User: The target is a bacterial DUF1127 domain-containing protein: MPRPRLGLRPMTAAERQARRRAKLRRNAPAAASAPRSLPRPRRWAIAVAMLLALQDEYRTWLDNLPEGLEDSSTAEKLRAITELDLEELSAIDPPRGYGRD

The starting design is a 91-residue minibinder: MSKSEEEEELEQELKQELREFVKVFIELNDLLFEWLKSTSNKKGGKDTDDTTMALIKFFRKYVRAAYKIGLDSDELEEAERDLEEVEEEDN

Co-folded model of the target and the binder:
């Protein structure tokens, strides 16, 4: 019986947070806290890209959920987010003149 | 019935991830609100009718979905009101 790679061992919350922080550190100063100095169209594109990335992560979570958790309220929330049509959002570009650029 | 502590721990982590989604969504909604106010202020020469309607429809879907899944609703509810207010000002 081969052991699934990481199937049944949940990461600790601290480990998961550290991994996410390292990844968000690449993006966070540009997206979450400092972007008031960026032009609004750039902030829009960054925010859309982050939503798409989070949606992808949530799909991976759903694929790895144990069957016993499929009916949990958390799985319902993830499913609702992955069903959002973010492609529609990414197809909409704010006009360049709004907020200068 | 023994929903394990494993399930509880996973749910905690998923709540944390959902908060990140809401943070980014609120930033995007703030940007949309500024865009709608700018076009509502006037004819800035933008195709406000069609594109604005598409954005308002899209964000209403988002706000409803976030609200339904139990994320923090105060900011989302306020954003939804602002979007409706811009639309009604055309009265």
């Amino acid at each position: 019986m081969p052991r699934p790679r990481l199937g049944l061992r949940p990461m600790t919350a601290a480990e998961r947070q550290a991994r996410r922080r390292a990844k968000l550190r690449r993006n966070a100063p540009a997206a979450a806290s400092a972007p008031r100095s960026l032009p609004r169209p750039r902030r829009w594109a960054i925010a859309v890209a982050m939503l798409l990335a989070l949606q992808d992560e949530y799909r991976t979570w759903l694929d790895n959920l144990p069957e016993g958790l499929e009916d949990s309220s958390t799985a319902e929330k993830l499913r609702a987010i992955t069903e959002l049509d973010l492609e529609e959002l990414s197809a909409i570009d704010p006009p360049r003149g709004y907020g200068r650029d | 019935m023994s929903k394990s502590e494993e399930e509880e721990e996973l749910e905690q982590e998923l709540k944390q991830e959902l908060r990140e989604f809401v943070k980014v969504f609120i930033e995007l909604n703030d940007l949309l609100f500024e865009w709608l106010k700018s076009t509502s202020n006037k004819k800035g020469g933008k195709d406000t009718d069609d594109t604005t309607m598409a954005l308002i429809k899209f964000f209403r879907k988002y706000v409803r979905a976030a609200y339904k899944i139990g994320l923090d609703s105060d900011e989302l509810e306020e954003a939804e009101r602002d979007l409706e207010e811009v639309e009604e000002e055309d009265n």

Where do they meet?

Model: The binder's first helix lies along the target's helices, running from target L69 and W61, across a hydrophobic stretch around L51 and W44, to R40 and the loop bearing Y98. Its second helix meets the target from K77 to I92. All structures and binding changes here are computed, reflecting how a structure predictor rates each variant's interface, and none is measured.

User: What does L28->K + L31->R do in the first helix?

Model: Computed binding goes down sharply, with no reliable pose. Binder L28 normally sits against target W44, A47, V48 and L51, and L31 against R40, R43 and W44. The edits probably force one charge into a greasy patch and another beside like charges.

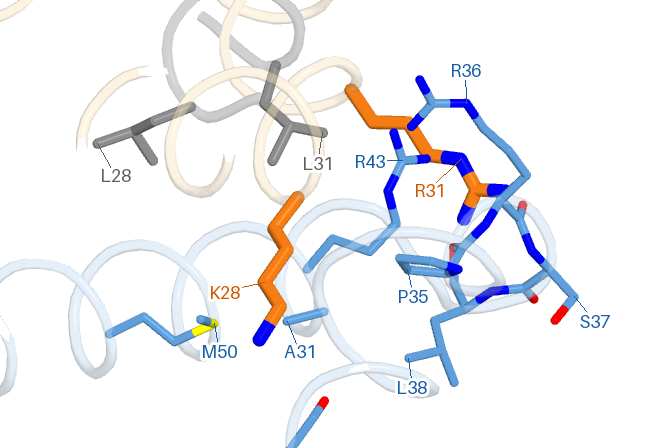
L28->K + L31->R overlaid on the starting pose near target R36, R43 and M50, with old side chains gray, new ones orange and target residues blue. Each close-up shows one of several predicted models, with close polar atoms joined by dashes; a bond that most other predictions lack is treated as absent in the text.

User: And E17->R + L31->F + K46->Q?

Model: Computed binding goes down, and the binder's placement becomes uncertain. Arginine cannot keep binder E17's salt bridge to target R20, and phenylalanine may fit poorly where L31 sits. Binder K46 is in a loop with no lasting target contact.

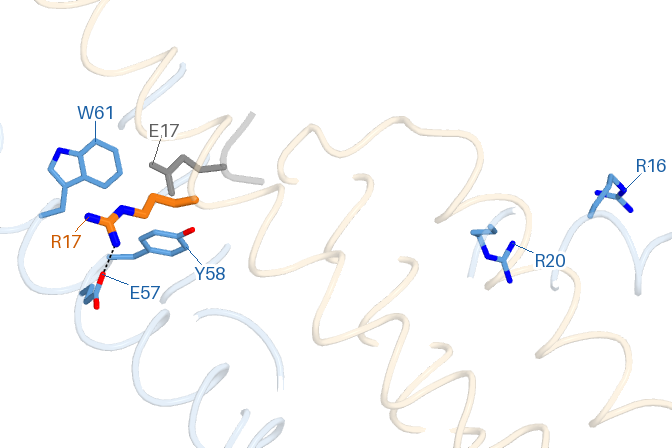
E17->R near target R16, R20, E57, Y58 and W61.

User: What about E34->S + E78->K?

Model: Computed binding goes up, making this the working design. Binder position 34 trades its salt bridge with target R40 for a hydrogen bond, and binder W35 gains packing on target R40 and P41, perhaps because serine leaves more room. Position 78, in the third helix, has no steady contact, though its charge could still matter.

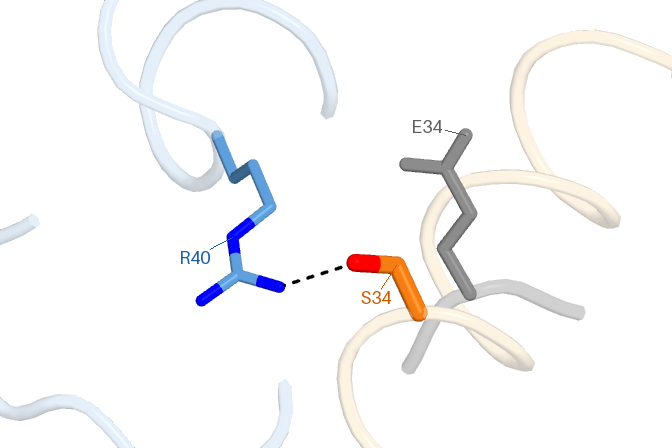
E34->S beside target R40.

User: How does Q16->E + S34->W fare?

Model: It sends computed binding down. Tryptophan rests on target R40 and Y98 but gives up serine's hydrogen bond, while binder position 16 stays off the interface. The pose shifts, and binder E11 loses its salt bridge to target K77, so the added bulk may unseat the helix.

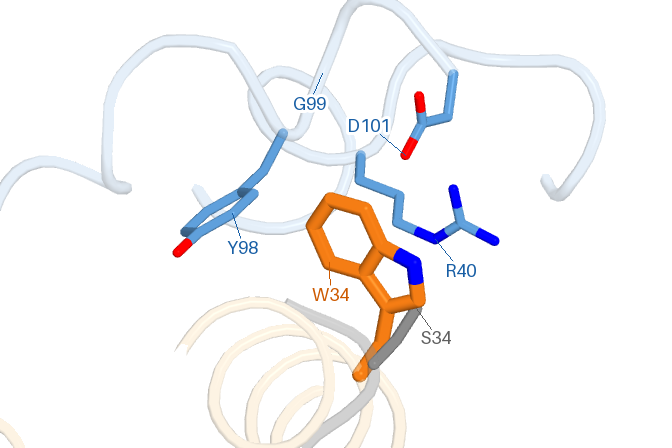
S34->W near target R40, Y98, G99 and D101.

User: What happens with K15->E + K61->R + A65->I?

Model: Computed binding holds about level, so the working design stays. In the second helix, R61 forms a salt bridge with target E88 and I65 packs against target A80 and L84, where the old residues only graze the surface. Binder position 15 makes no steady contact. The added contacts bring no clear predicted gain.

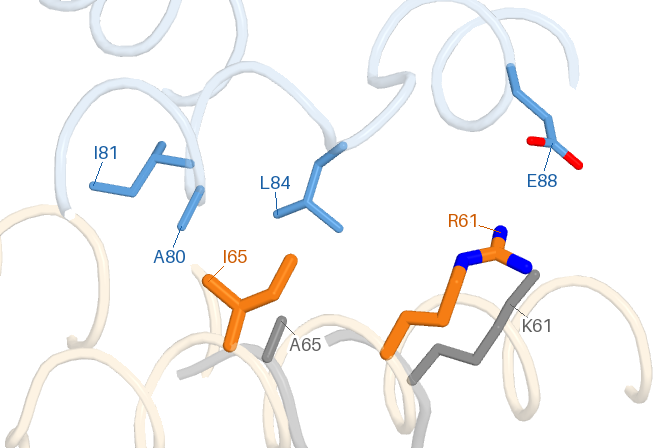
K61->R + A65->I near target A80, I81, L84 and E88.

User: And E6->Q + L28->V?

Model: Computed binding goes down. Valine still meets target W44 and A47 but no longer V48 or L51, suggesting it is too short for this patch. Binder position 6 loses only faint contacts.

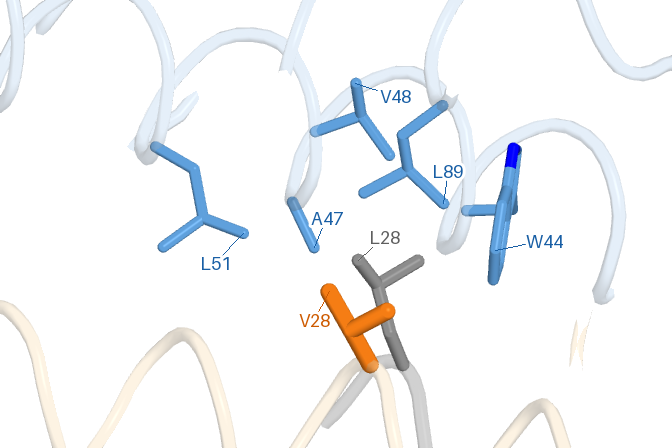
L28->V near target W44, A47, V48 and L51.

User: What comes of E7->P + L28->K + W35->L?

Model: Computed binding goes far down, leaving no dependable pose. Proline can distort the helix where binder E7 meets target L69, and lysine again puts charge at hydrophobic position 28. Leucine also offers much less surface than binder W35, which spans target W44, P94, P95 and Y98. Any of these could contribute.

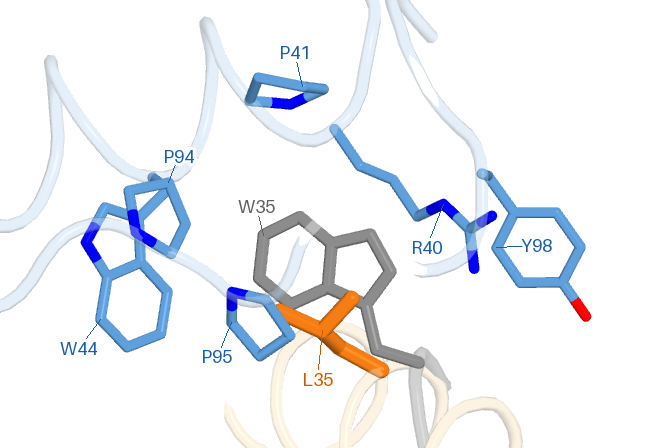
W35->L overlaid on the working design's pose near target W44, P94, P95 and Y98.

User: What about F21->A + W35->R?

Model: Down goes computed binding, by a wide margin, and the pose is unresolved. Binder F21 lies among target L51, L54, Y58, I81 and L84, where alanine would leave a cavity. Arginine at 35 would replace a broad ring with a positive charge near target R40.

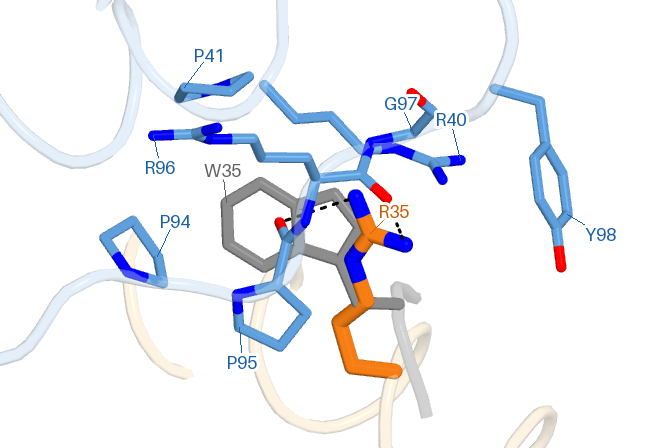
W35->R near target R40, P41, P95 and Y98.

User: How about E11->N + Q16->E + L28->V?

Model: This round takes computed binding down. Binder N11 keeps a hydrogen bond to target T74 but, being neutral, loses the salt bridge with K77. Binder V28 reaches target L51 this time yet again misses V48, and position 16 remains out of contact. Both valine variants fall, which suggests a preference for leucine, though neither isolates it.

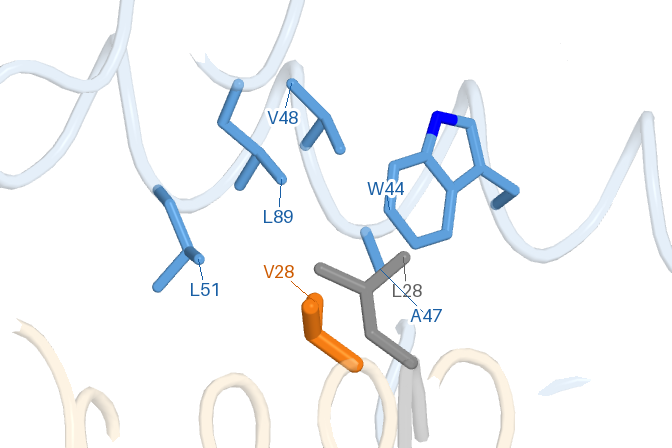
L28->V among target W44, A47, V48, L51 and L89.

User: And E27->K + Y62->M + I69->D?

Model: Computed binding goes down steeply, with no trustworthy pose. Lysine reverses the charge that pairs binder E27 with target R43. In the second helix, methionine removes the ring resting on target L84, and aspartate replaces an isoleucine packed against target K77 and I81. Charge mismatch and lost packing are both plausible causes.

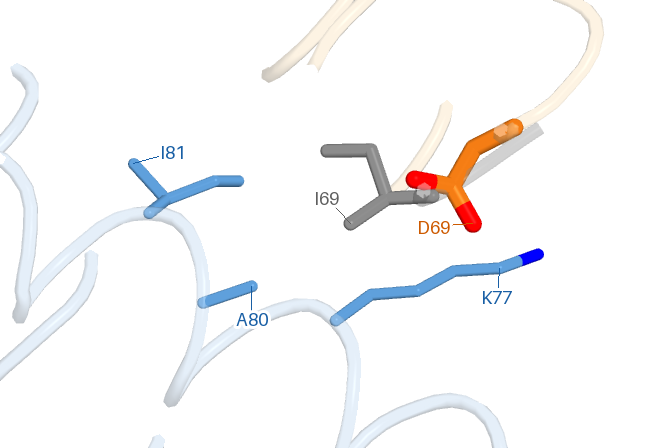
I69->D overlaid on the working design's pose near target K77, A80 and I81.

User: What does V24->T + K57->R + F58->Q do?

Model: Computed binding goes up, and these edits join the working design. Threonine, shaped much like valine, keeps the packing on target A47, M50 and L51. Binder position 58 exchanges packing on target D85, L86 and L89 for a hydrogen bond to the D85 backbone, which binder Y62 now bonds to as well. Binder R57 has no steady contact. Satisfying that loop backbone may explain the gain, but no edit is tested alone.

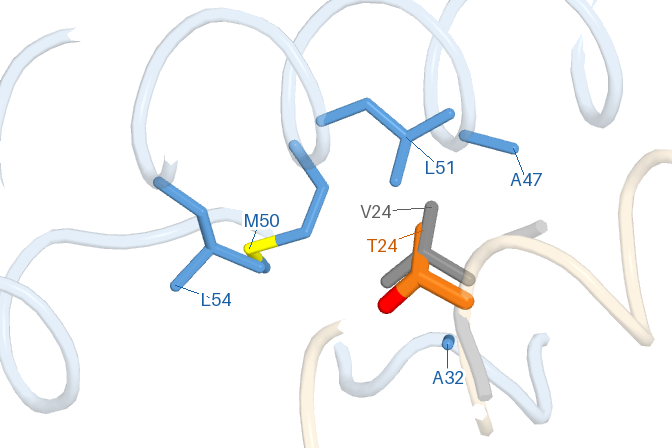
V24->T beside target A47, M50, L51 and L54.

User: What about L31->E + S38->T?

Model: The pair drives computed binding far down, and no convincing pose emerges. Glutamate might seem suited to target R40 and R43, but binder L31 packs against them and W44, so hydrophobic contact probably matters more. Binder S38 only brushes target R40 and G97.

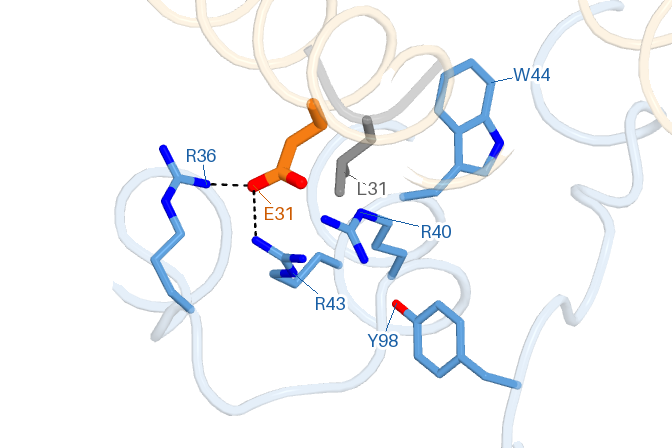
L31->E near target R40, R43, W44 and Y98.

User: And E27->R + L31->M?

Model: Computed binding goes down heavily, again without a settled pose. Arginine at binder position 27 would face target R43, likely turning attraction into repulsion. Methionine keeps position 31 hydrophobic but may lack leucine's fit.

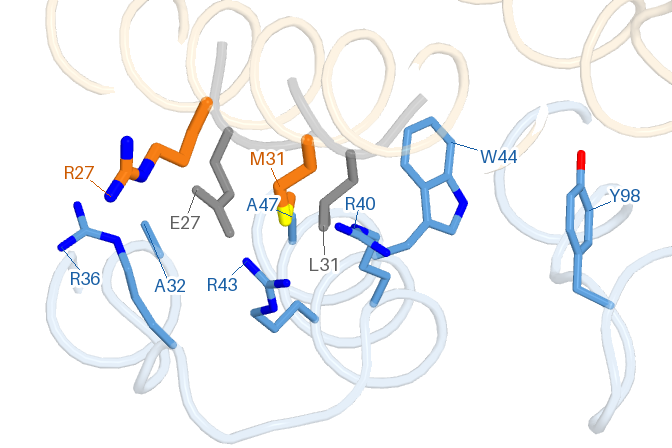
E27->R + L31->M near target R36, R40, R43 and W44.

User: How does M1->E + L10->R + L14->F turn out?

Model: Computed binding goes down. Binder L10 packs on target W61 and T74, whereas arginine only skims E15 and W61. Binder F14 keeps leucine's partners, target W61, T74, K77 and L78, and position 1 loses just a marginal contact. Binder E11 loses its hydrogen bonds to target S73 and T74, perhaps displaced by its bulkier neighbours.

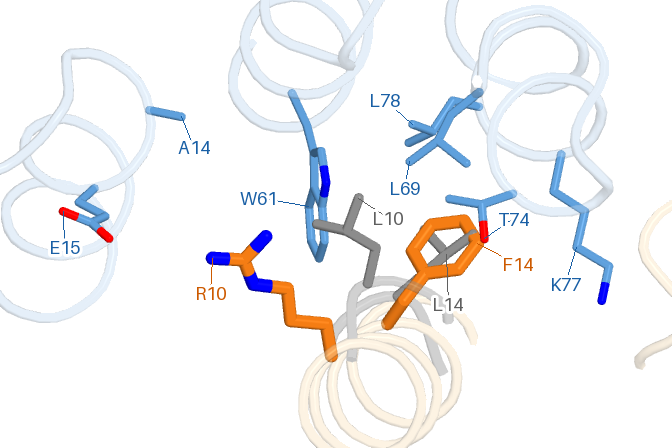
L10->R + L14->F near target E15, W61, T74, K77 and L78.

User: What happens with E17->S + S38->F?

Model: Computed binding goes up, so both edits carry forward. Serine removes a negative charge close to target E57 and adds a hydrogen bond to Y58, though it no longer packs on W61. Binder F38 lies against target P95, G97 and Y98, a loop that S38 hardly reaches. Less repulsion and more ring packing may both help.

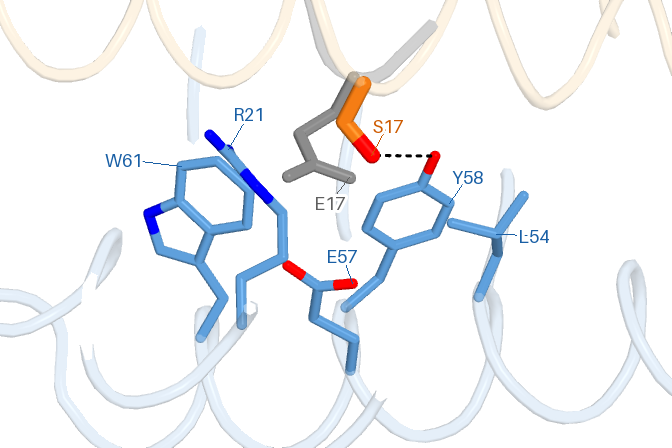
E17->S near target L54, E57, Y58 and W61.

User: And K3->Y + L31->D + F38->W?

Model: Computed binding goes a long way down. Binder D31 forms a salt bridge with target R43 but loses leucine's packing on R40, R43 and W44, probably a poor exchange. Binder W38 keeps target G97 and Y98 but loses P95, and position 3 moves from target L69 to G68.

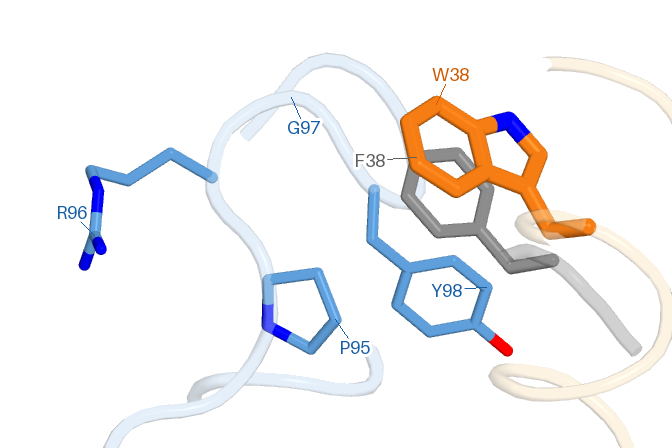
F38->W beside target P95, R96, G97 and Y98.

User: Which design comes out best?

Model: The one carrying E17->S + V24->T + E34->S + S38->F + K57->R + F58->Q + E78->K. Its computed binding is far above the start's, and its interface is confidently predicted.

Its sequence is: MSKSEEEEELEQELKQSLREFVKTFIELNDLLFSWLKFTSNKKGGKDTDDTTMALIRQFRKYVRAAYKIGLDSDELEKAERDLEEVEEEDN

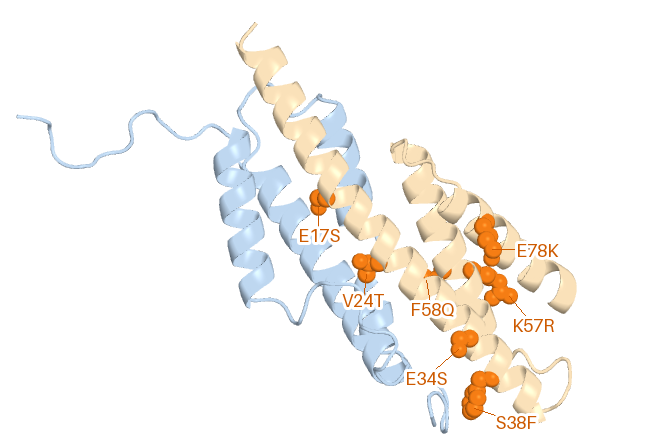
The final complex, with the target pale blue, the binder pale orange and side chains that differ from the start as orange spheres.

User: So what does this target want from a binder?

Model: The predictions favor a hydrophobic stripe along the first helix: binder L14 against target W61 and L78, F21 among target L51, L54 and Y58, and L28 and L31 around target W44. Aromatic W35 and F38 on the binder cover the target loop from P95 to Y98, while the second helix supplies Y62 and I69 against target L84 and I81.

At the edges, they favor acidic binder residues at 11 and 27, facing target K77 and R43. They also favor small hydrogen-bonding side chains at 17 and 34, facing target Y58 and R40, and glutamine at 58 for the target's D85 backbone.

They disfavor charge at binder positions 28 and 31, a positive residue at 27, smaller side chains at 21, 28 or 35, and bulk at 34. Every variant that replaces L28 or L31 lowers computed binding. Because edits always come in groups, each single-position preference remains an inference.